# Design review: a minibinder against a DUF5340 domain-containing protein from Cyanophyceae

Target sequence: MTLSSAPSDEIPVPAHIHYELVLQILEQVSLPALPPHSSGYQQLHSAAIHLRKALRLQKQFEEEWQLRGGSVEYQWSLNRDRPPAQSK

Starting binder, the first template: SDEDKAFVKKILERVSKLKARAKEVFPKMVAKFGGPEKFEKFKEMFEDLLENLQNLPEKDIANARENIEAFVDVLTLIIEAYAKIADEDN

Predicted structure:
Amino acid sequence: MTLSSAPSDEIPVPAHIHYELVLQILEQVSLPALPPHSSGYQQLHSAAIHLRKALRLQKQFEEEWQLRGGSVEYQWSLNRDRPPAQSK
Amino acid sequence: SDEDKAFVKKILERVSKLKARAKEVFPKMVAKFGGPEKFEKFKEMFEDLLENLQNLPEKDIANARENIEAFVDVLTLIIEAYAKIADEDN
């Protein structure tokens, strides 16, 4: 077993926390602001259901990633200060 | 492989389209819901997610295709729902 490339070898996709943040906005802000019988409410509610399914798949992927020695970066999308071409 | 390259191209095209639509749709959502602070943070997060997806190495997109596709599908559903809401006057 070769050690995965060090702990800096983060998961290459958004971590599940980003799915949860999107879901939180849908459920706590967007859906409550819409009439429950409106077409927009139904469409957004369906999207939230699909997001919950995707969240479940992502959590499973992260567990497998961590079992192989990888790391999961929870600030992937919230870390806007990514170094843009640090020259050293 | 050729299948991986075709998938990556399709995903990157979808992400590019989502970025353009989010820039058009989110300002209308902020106006419609009247709560710009939460939507402004959400808009920034959504745009960062899309930019980070565009910057993923091709092999990483291909290696995680199921999760990437599911996430892009959901983001597409959300943006399309928001676009429809923005077009409704109710």
């Amino acid at each position: 077993m070769t050690l995965s490339s060090a702990p800096s070898d983060e998961i290459p996709v958004p971590a599940h926390i980003h799915y949860e943040l999107v879901l939180q906005i849908l459920e706590q802000v967007s859906l409550p602001a819409l009439p429950p019988h409106s077409s927009g409410y139904q469409q957004l509610h369906s999207a939230a259901i699909h997001l919950r399914k995707a969240l479940r798949l992502q959590k499973q992927f992260e567990e497998e990633w961590q079992l192989r020695g990888g790391s999961v970066e929870y600030q992937w999308s919230l870390n806007r200060d990514r170094p843009p071409a640090q020259s050293k | 492989s050729d299948e991986d390259k075709a998938f990556v191209k399709k995903i990157l095209e979808r992400v590019s389209k989502l970025k353009a639509r989010a820039k058009e749709v989110f300002p209308k959502m902020v106006a419609k819901f009247g709560g710009p602070e939460k939507f402004e943070k959400f808009k920034e997060m959504f745009e960062d997610l899309l930019e980070n997806l565009q910057n993923l190495p091709e092999k990483d997109i291909a290696n995680a295709r199921e999760n990437i596709e599911a996430f892009v599908d959901v983001l597409t559903l959300i943006i399309e729902a928001y676009a429809k809401i923005a077009d409704e006057d109710n």

All structures and outcomes described here are computed predictions about the binding interface, not measurements.

1. Asn52→Ile/Asn55→Leu/Ile85→Pro. In binder helix 2, Asn52 rests on target Trp76 and Asn55 has no steady partner; in helix 3, Ile85 sits against target Leu34 and Gly40. If these edits are introduced, binding is predicted to weaken sharply. The candidate cannot be placed reliably on the target. Proline may disturb the helix and lose isoleucine's fit, though the other edits could contribute.

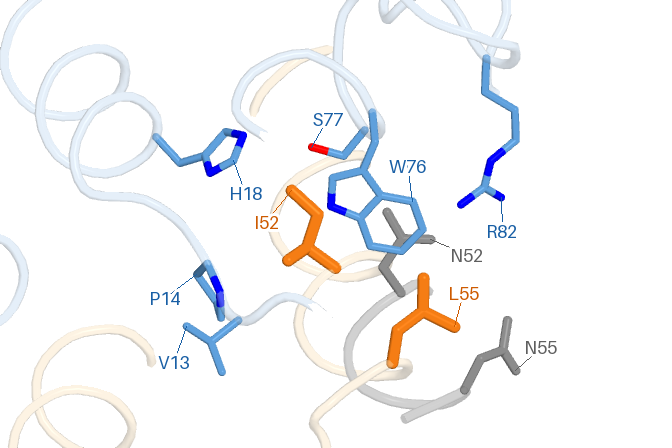
Asn52→Ile/Asn55→Leu near target Pro14, His18 and Trp76, with old side chains in gray, new ones in orange and target residues in blue. Here and below, any dashes link polar atoms that lie close in one sampled model; some don't hold up in repeat predictions, and the text doesn't count them.

2. Asn52→Phe/Asn67→Met/Ile68→Leu. Binder Asn52 touches target Trp76. In helix 3, Asn67 hydrogen-bonds to target Gln58 and touches Phe61, while Ile68 meets target Val13. Relative to the template, this is a much poorer predicted binder. Phe52 moves onto target Pro12, Val13 and Pro14, Met67 lies along target Leu57, Gln58 and Phe61, and Leu68 has no steady contact. These mixed gains and losses do not explain so large a drop.

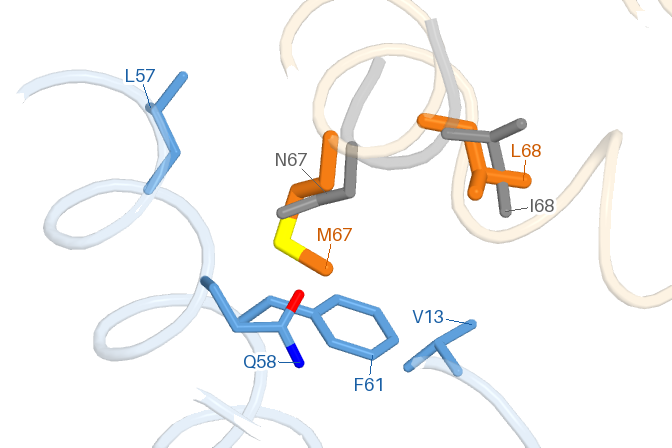
Asn67→Met/Ile68→Leu beside target Val13, Leu57, Gln58 and Phe61.

3. Tyr82→Phe/Ile85→Val. Late in binder helix 3, Tyr82 hydrogen-bonds to target Ser30 and leans on Leu44, while Ile85 covers target Leu34 and Gly40. The modelled grip loosens greatly, and no dependable bound arrangement emerges. The edits remove only a hydroxyl and a methylene, which suggests that the hydrogen bond, the close fit of isoleucine or both are important.

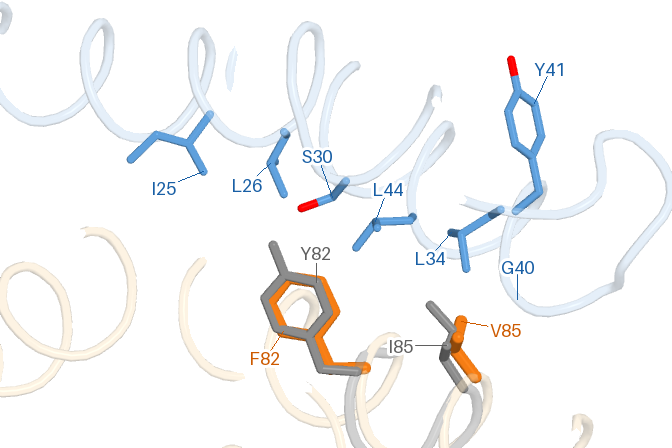
Tyr82→Phe/Ile85→Val among target Ser30, Leu34, Gly40 and Leu44.

4. Phe71→Val/Ile85→Tyr. Phe71, midway along binder helix 3, contacts target Pro14 and Tyr19, and Ile85 contacts target Leu34 and Gly40. With these edits, binding is expected to weaken severely. The candidate's position on the target is uncertain. Valine may leave a gap where the ring was, and tyrosine may crowd a site suited to isoleucine, but the effects cannot be separated.

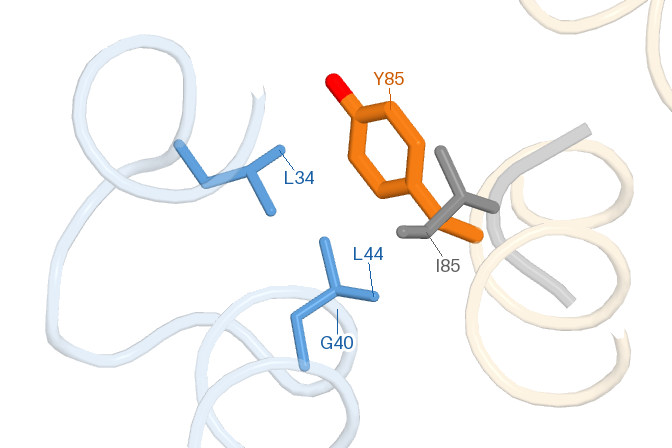
Ile85→Tyr beside target Leu34, Gly40 and Leu44.

5. Phe71→Met/Ala81→Gly. In binder helix 3, Phe71 meets target Pro14 and Tyr19, and Ala81 nestles against target Gln43 and Leu44. Compared with the template, the candidate is predicted to be a far poorer binder. Met71 keeps both partners, but Gly81 only grazes the target, and a few new contacts elsewhere do not compensate. Plausible costs are the missing aromatic ring, the lost methyl packing and glycine's tendency to destabilize helices.

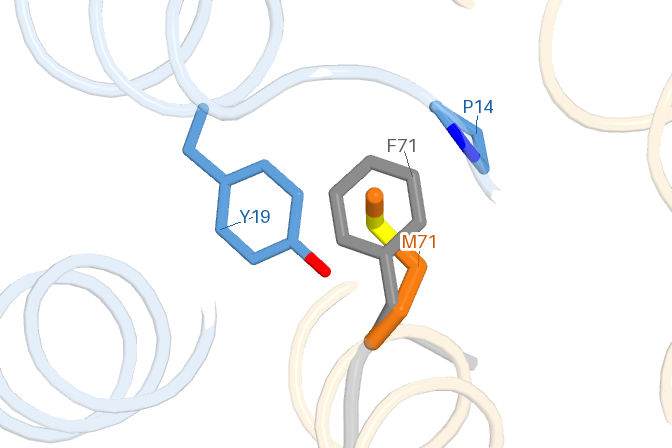
Phe71→Met beside target Pro14 and Tyr19.

6. Asp48→His/Asn63→Glu/Lys84→His. Asp48, in binder helix 2, brushes target Arg80; in helix 3, Asn63 has no steady contact and Lys84 skims target Ser39 and Gln43. The predicted grip tightens, and this candidate becomes the template. His84 settles against both target residues and hydrogen-bonds to Ser39, Glu63 reaches target Trp65, and binder Ala64 gains target Phe61. His48 remains marginal. Firmer contact toward both ends of helix 3 may explain the gain.

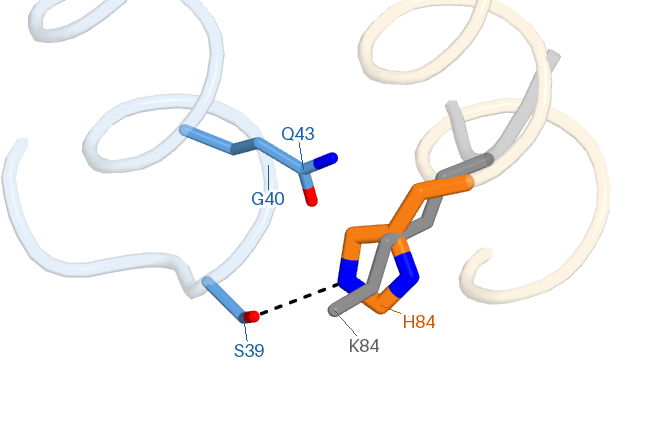
Lys84→His beside target Ser39, Gly40 and Gln43.

7. Asp60→Lys/Val74→Ala. In binder helix 3, Asp60 touches target Pro12, and Val74 lies on target His50 and Leu51. If these edits are made, computed binding stays about the same, and the template is retained. Both new residues keep those partners. Binder Ala70 and Phe71 gain target Ala54 and Leu51 respectively, while contacts with target Gln28, Val29 and Trp65 lapse. Neighbouring residues may make up for the smaller alanine.

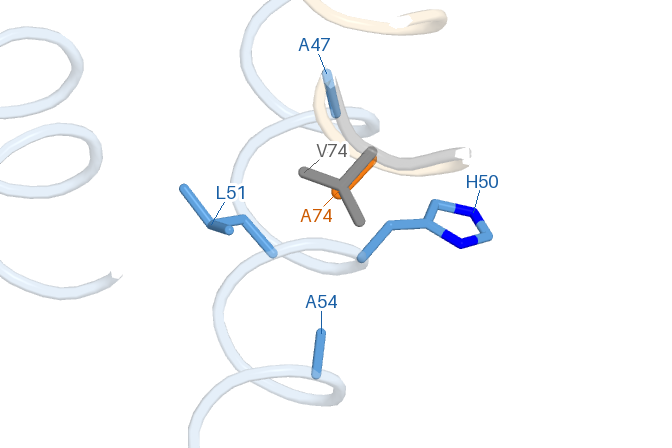
Val74→Ala beside target Ala47, His50, Leu51 and Ala54.

8. Ala31→Lys/Lys38→Leu. Ala31, in binder helix 1, makes no steady contact; Lys38, in helix 2, touches target Ile25 and Val29 and hydrogen-bonds to Gln28. Relative to the template, the pair makes a better predicted binder and is carried forward. Leu38 rests on target Ile25, Lys31 stays off the interface, and binder Lys41 and Met45 gain target Leu21 and His18 respectively, although some other contacts disappear. Leucine may suit this hydrophobic helix face, but an indirect effect of Lys31 is also possible.

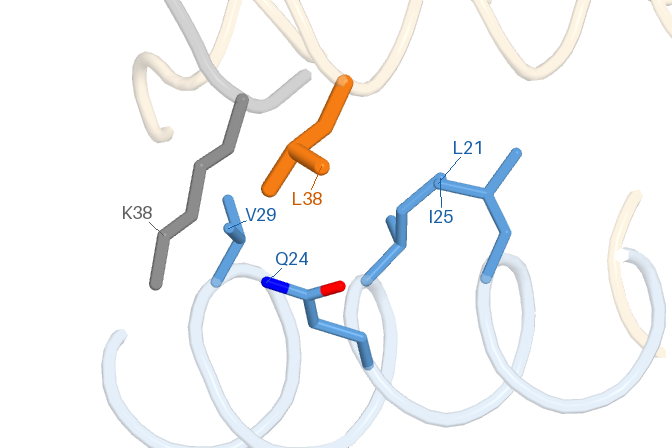
Lys38→Leu near target Leu21, Gln24, Ile25 and Val29, with the old binder laid onto the new pose.

9. Phe33→Trp/Glu63→Lys. Phe33, in binder helix 1, covers target Ser30, Ala33 and Leu34, while Glu63 now forms a salt bridge with target Arg68. The modelled grip neither tightens nor loosens, so neither edit is kept. Trp33 adds target Val29, and Lys63 exchanges the salt bridge for contact with target Trp65. Extra packing may offset the lost charge pair, or both changes may matter little.

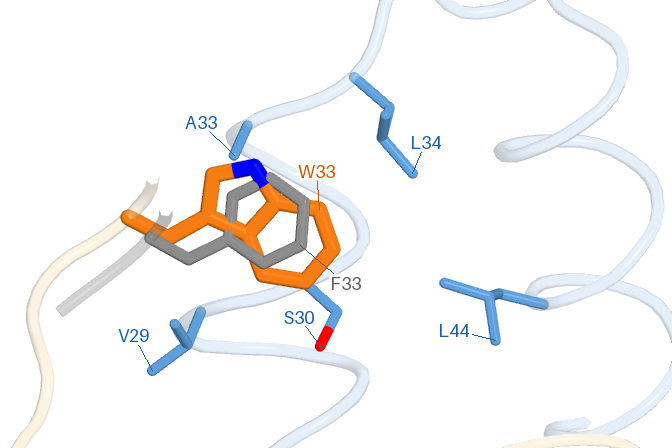
Phe33→Trp beside target Val29, Ser30, Ala33 and Leu34.

10. Leu56→Gly/Asn67→Pro. Leu56, in the binder loop between helices 2 and 3, lies on target Pro12, and Asn67 touches target Phe61. If both edits are introduced, binding is predicted to improve, making this the new template. Gly56 hardly reaches target Pro12. Pro67 fits against target Leu57 and Gln58, and its backbone hydrogen-bonds to target Tyr19. Binder His48 gains target Pro14 and His18, and Asn52 gains target Pro12. Proline usually strains a helix, but here it and the more flexible loop may let the helices settle differently against the target.

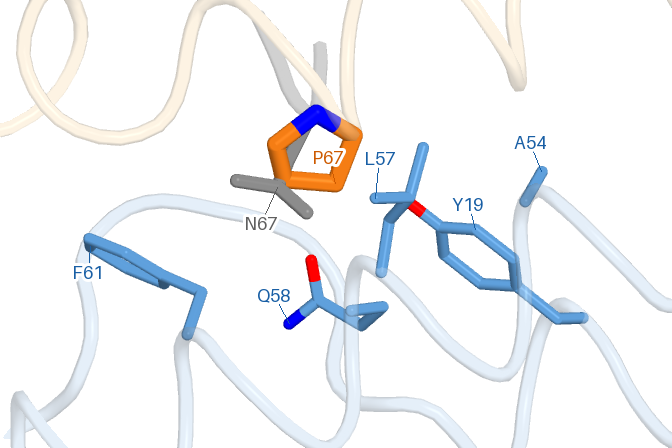
Asn67→Pro among target Tyr19, Leu57, Gln58 and Phe61.

11. Leu38→Phe/Phe42→Met. Both residues lie in binder helix 2 against target Ile25, and Phe42 also meets target Val22. The candidate is a predicted equal of the template, which stays. Phe38 extends to target Gln24 and Val29, while Met42 keeps the old partners. This patch seems to accept large hydrophobic side chains of different shapes.

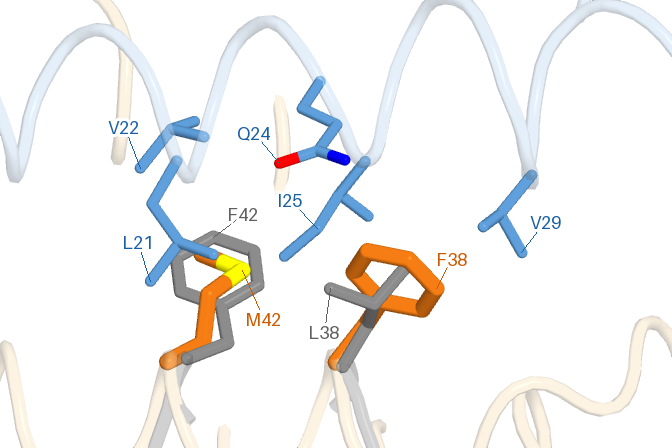
Leu38→Phe/Phe42→Met along target Val22, Gln24, Ile25 and Val29.

12. Pro57→Ile/Tyr82→Arg. Binder loop residue Pro57 grazes target Pro12, while Tyr82 hydrogen-bonds to target Ser30 and contacts Leu44. The computed grip loosens markedly, and the edits are dropped. Ile57 reaches target Ser8, but Arg82 scarcely engages either of tyrosine's partners, and binder Phe33 also loses target Ser30. A flexible, charged side chain probably cannot replace the combined ring and hydroxyl, although the loop edit may share the cost.

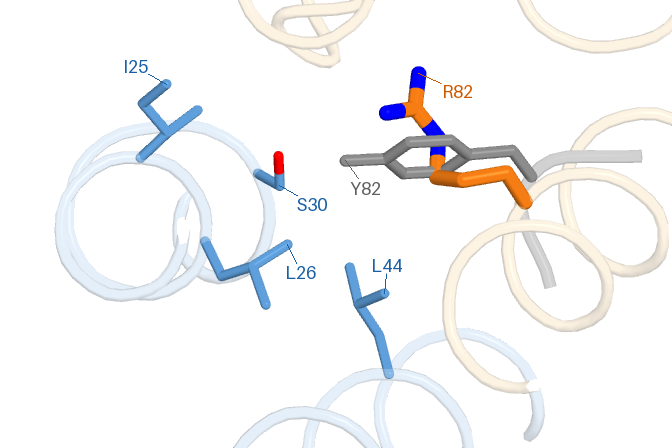
Tyr82→Arg beside target Ile25, Leu26, Ser30 and Leu44.

13. Glu44→Lys/Glu88→Lys. Glu44, in binder helix 2, lightly touches target Leu78, and Glu88, at the end of helix 3, brushes target Ser39. If both charges are reversed, binding is expected to stay about the same, and the template stands. Lys44 lies against target Leu78, and Lys88 hydrogen-bonds to target Ser39. Such peripheral contacts may add little because they compete with water and restrain flexible side chains.

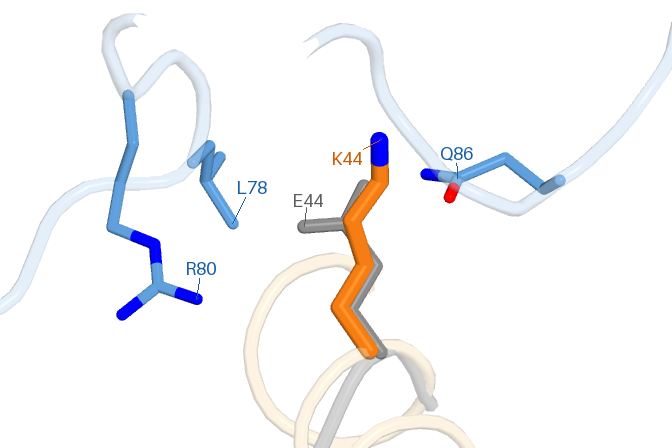
Glu44→Lys near target Leu78, Arg80 and Gln86.

14. Asn52→Arg/Lys59→Asp/His84→Gln. Binder Asn52 rests on target Pro12 and Val13; in helix 3, Lys59 has no steady partner and His84 now only skims target Gln43. Relative to the template, this is an equivalent predicted binder and is not adopted. Arg52 forms a salt bridge with target Glu10, hydrogen-bonds to the Ile11 backbone and adds Pro14, while Gln84 hydrogen-bonds to target Gln43. The cost of stripping water from these polar groups may cancel their benefit.

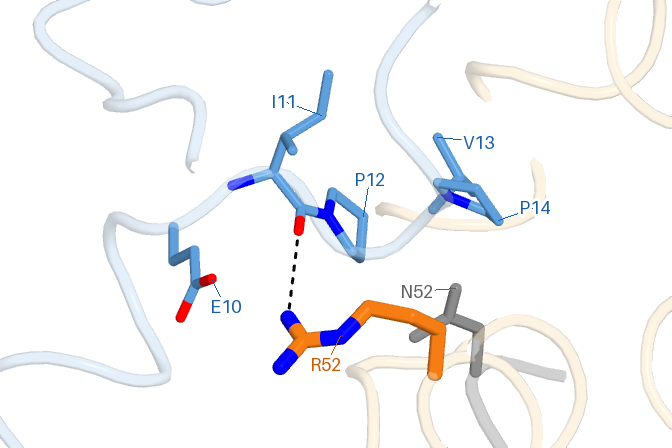
Asn52→Arg along target Glu10, Ile11, Pro12, Val13 and Pro14.

15. Asp60→Lys/Val74→Ala, on the current template. Binder Asp60 now touches target Pro12 and Trp65, and Val74 meets target Ala47, His50 and Leu51. The predicted grip is essentially unchanged, and the template remains. Lys60 pairs with target Asp9 and keeps Trp65. Ala74 loses target Ala47, which binder Leu77 picks up, and the hydrogen bond from Pro67 to target Tyr19 disappears. The gains and losses appear to balance.

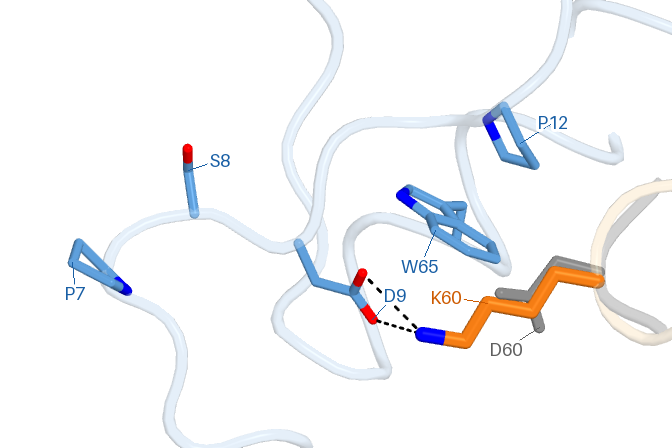
Asp60→Lys near target Asp9, Pro12 and Trp65.

16. Asn52→Met/Glu66→Tyr/Ile68→Thr. Binder Asn52 contacts target Pro12 and Val13; in helix 3, Glu66 grazes target Leu57 and Ile68 meets target Val13. With these edits, modelled binding stays about level, and none is carried forward. Met52 adds target Pro14, Tyr66 remains marginal, and Thr68 only brushes target Val13 and Tyr19. Added packing at position 52 may offset the loss at 68, or neither may be decisive.

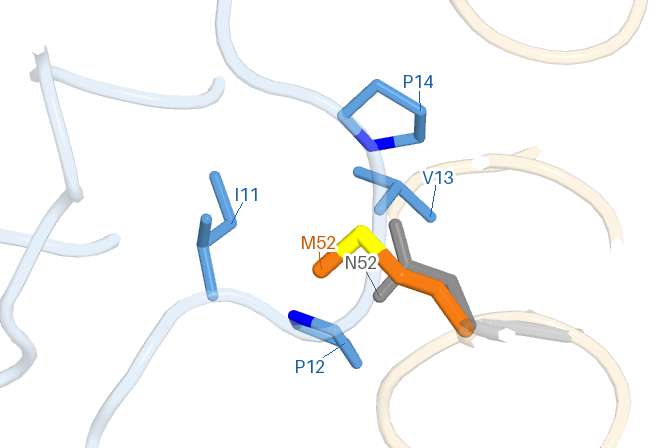
Asn52→Met beside target Ile11, Pro12, Val13 and Pro14.

17. His48→Leu/Glu88→His. Binder His48 lies against target Pro14 and His18, and Glu88 just reaches target Ser39. The candidate is predicted to bind about as well as the template, which is retained. Leu48 keeps both partners, and His88 has no steady contact. Position 48 seems to supply packing that does not require histidine's polar ring.

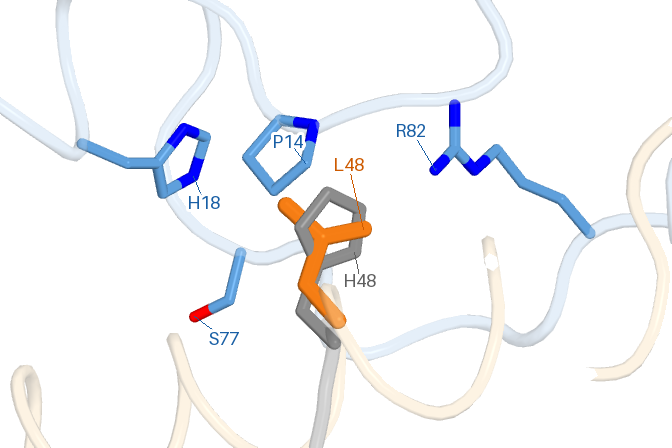
His48→Leu near target Pro14, His18, Ser77 and Arg82.

The best design overall is candidate 10, which is predicted to bind far better than the starting binder. It carries Ala31→Lys/Lys38→Leu/Asp48→His/Leu56→Gly/Asn63→Glu/Asn67→Pro/Lys84→His, accumulated through candidates 6, 8 and 10.

Final sequence: SDEDKAFVKKILERVSKLKARAKEVFPKMVKKFGGPELFEKFKEMFEHLLENLQNGPEKDIAEAREPIEAFVDVLTLIIEAYAHIADEDN

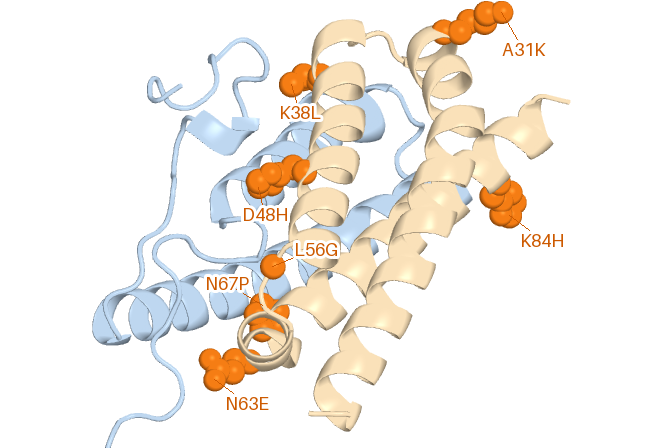
The final complex, with the target in pale blue, the binder in pale orange and side chains that differ from the start as orange spheres.

The predictions favor a largely hydrophobic interface centred on binder helix 3. Phe71 lies against target Tyr19, Val22 and Leu51; Ile78 against target Leu26 and Leu44; Ala81 against target Gln43 and Leu44; and Ile85 against target Leu34 and Gly40. Tyr82 adds a hydrogen bond to target Ser30. The safest choices are an aromatic ring at 71, alanine at 81, tyrosine at 82 and isoleucine at 85. Every candidate that alters any of these four fares far worse, even with conservative replacements, although none is edited alone.

Around that core, the models favor an aromatic residue at binder position 33, hydrophobic side chains at 38 and 42 facing target Ile25, and histidine or leucine at 48 facing target Pro14 and His18. Gly56 and Pro67 are best kept together, as are the other groups of adopted edits, since their individual contributions are unknown. Binder position 74 accepts valine or alanine. Candidates that add salt bridges or hydrogen bonds from positions 52, 60 and 88 bring no predicted gain, so the predictions favor preserving the close fit of helix 3 over adding polar contacts at the rim.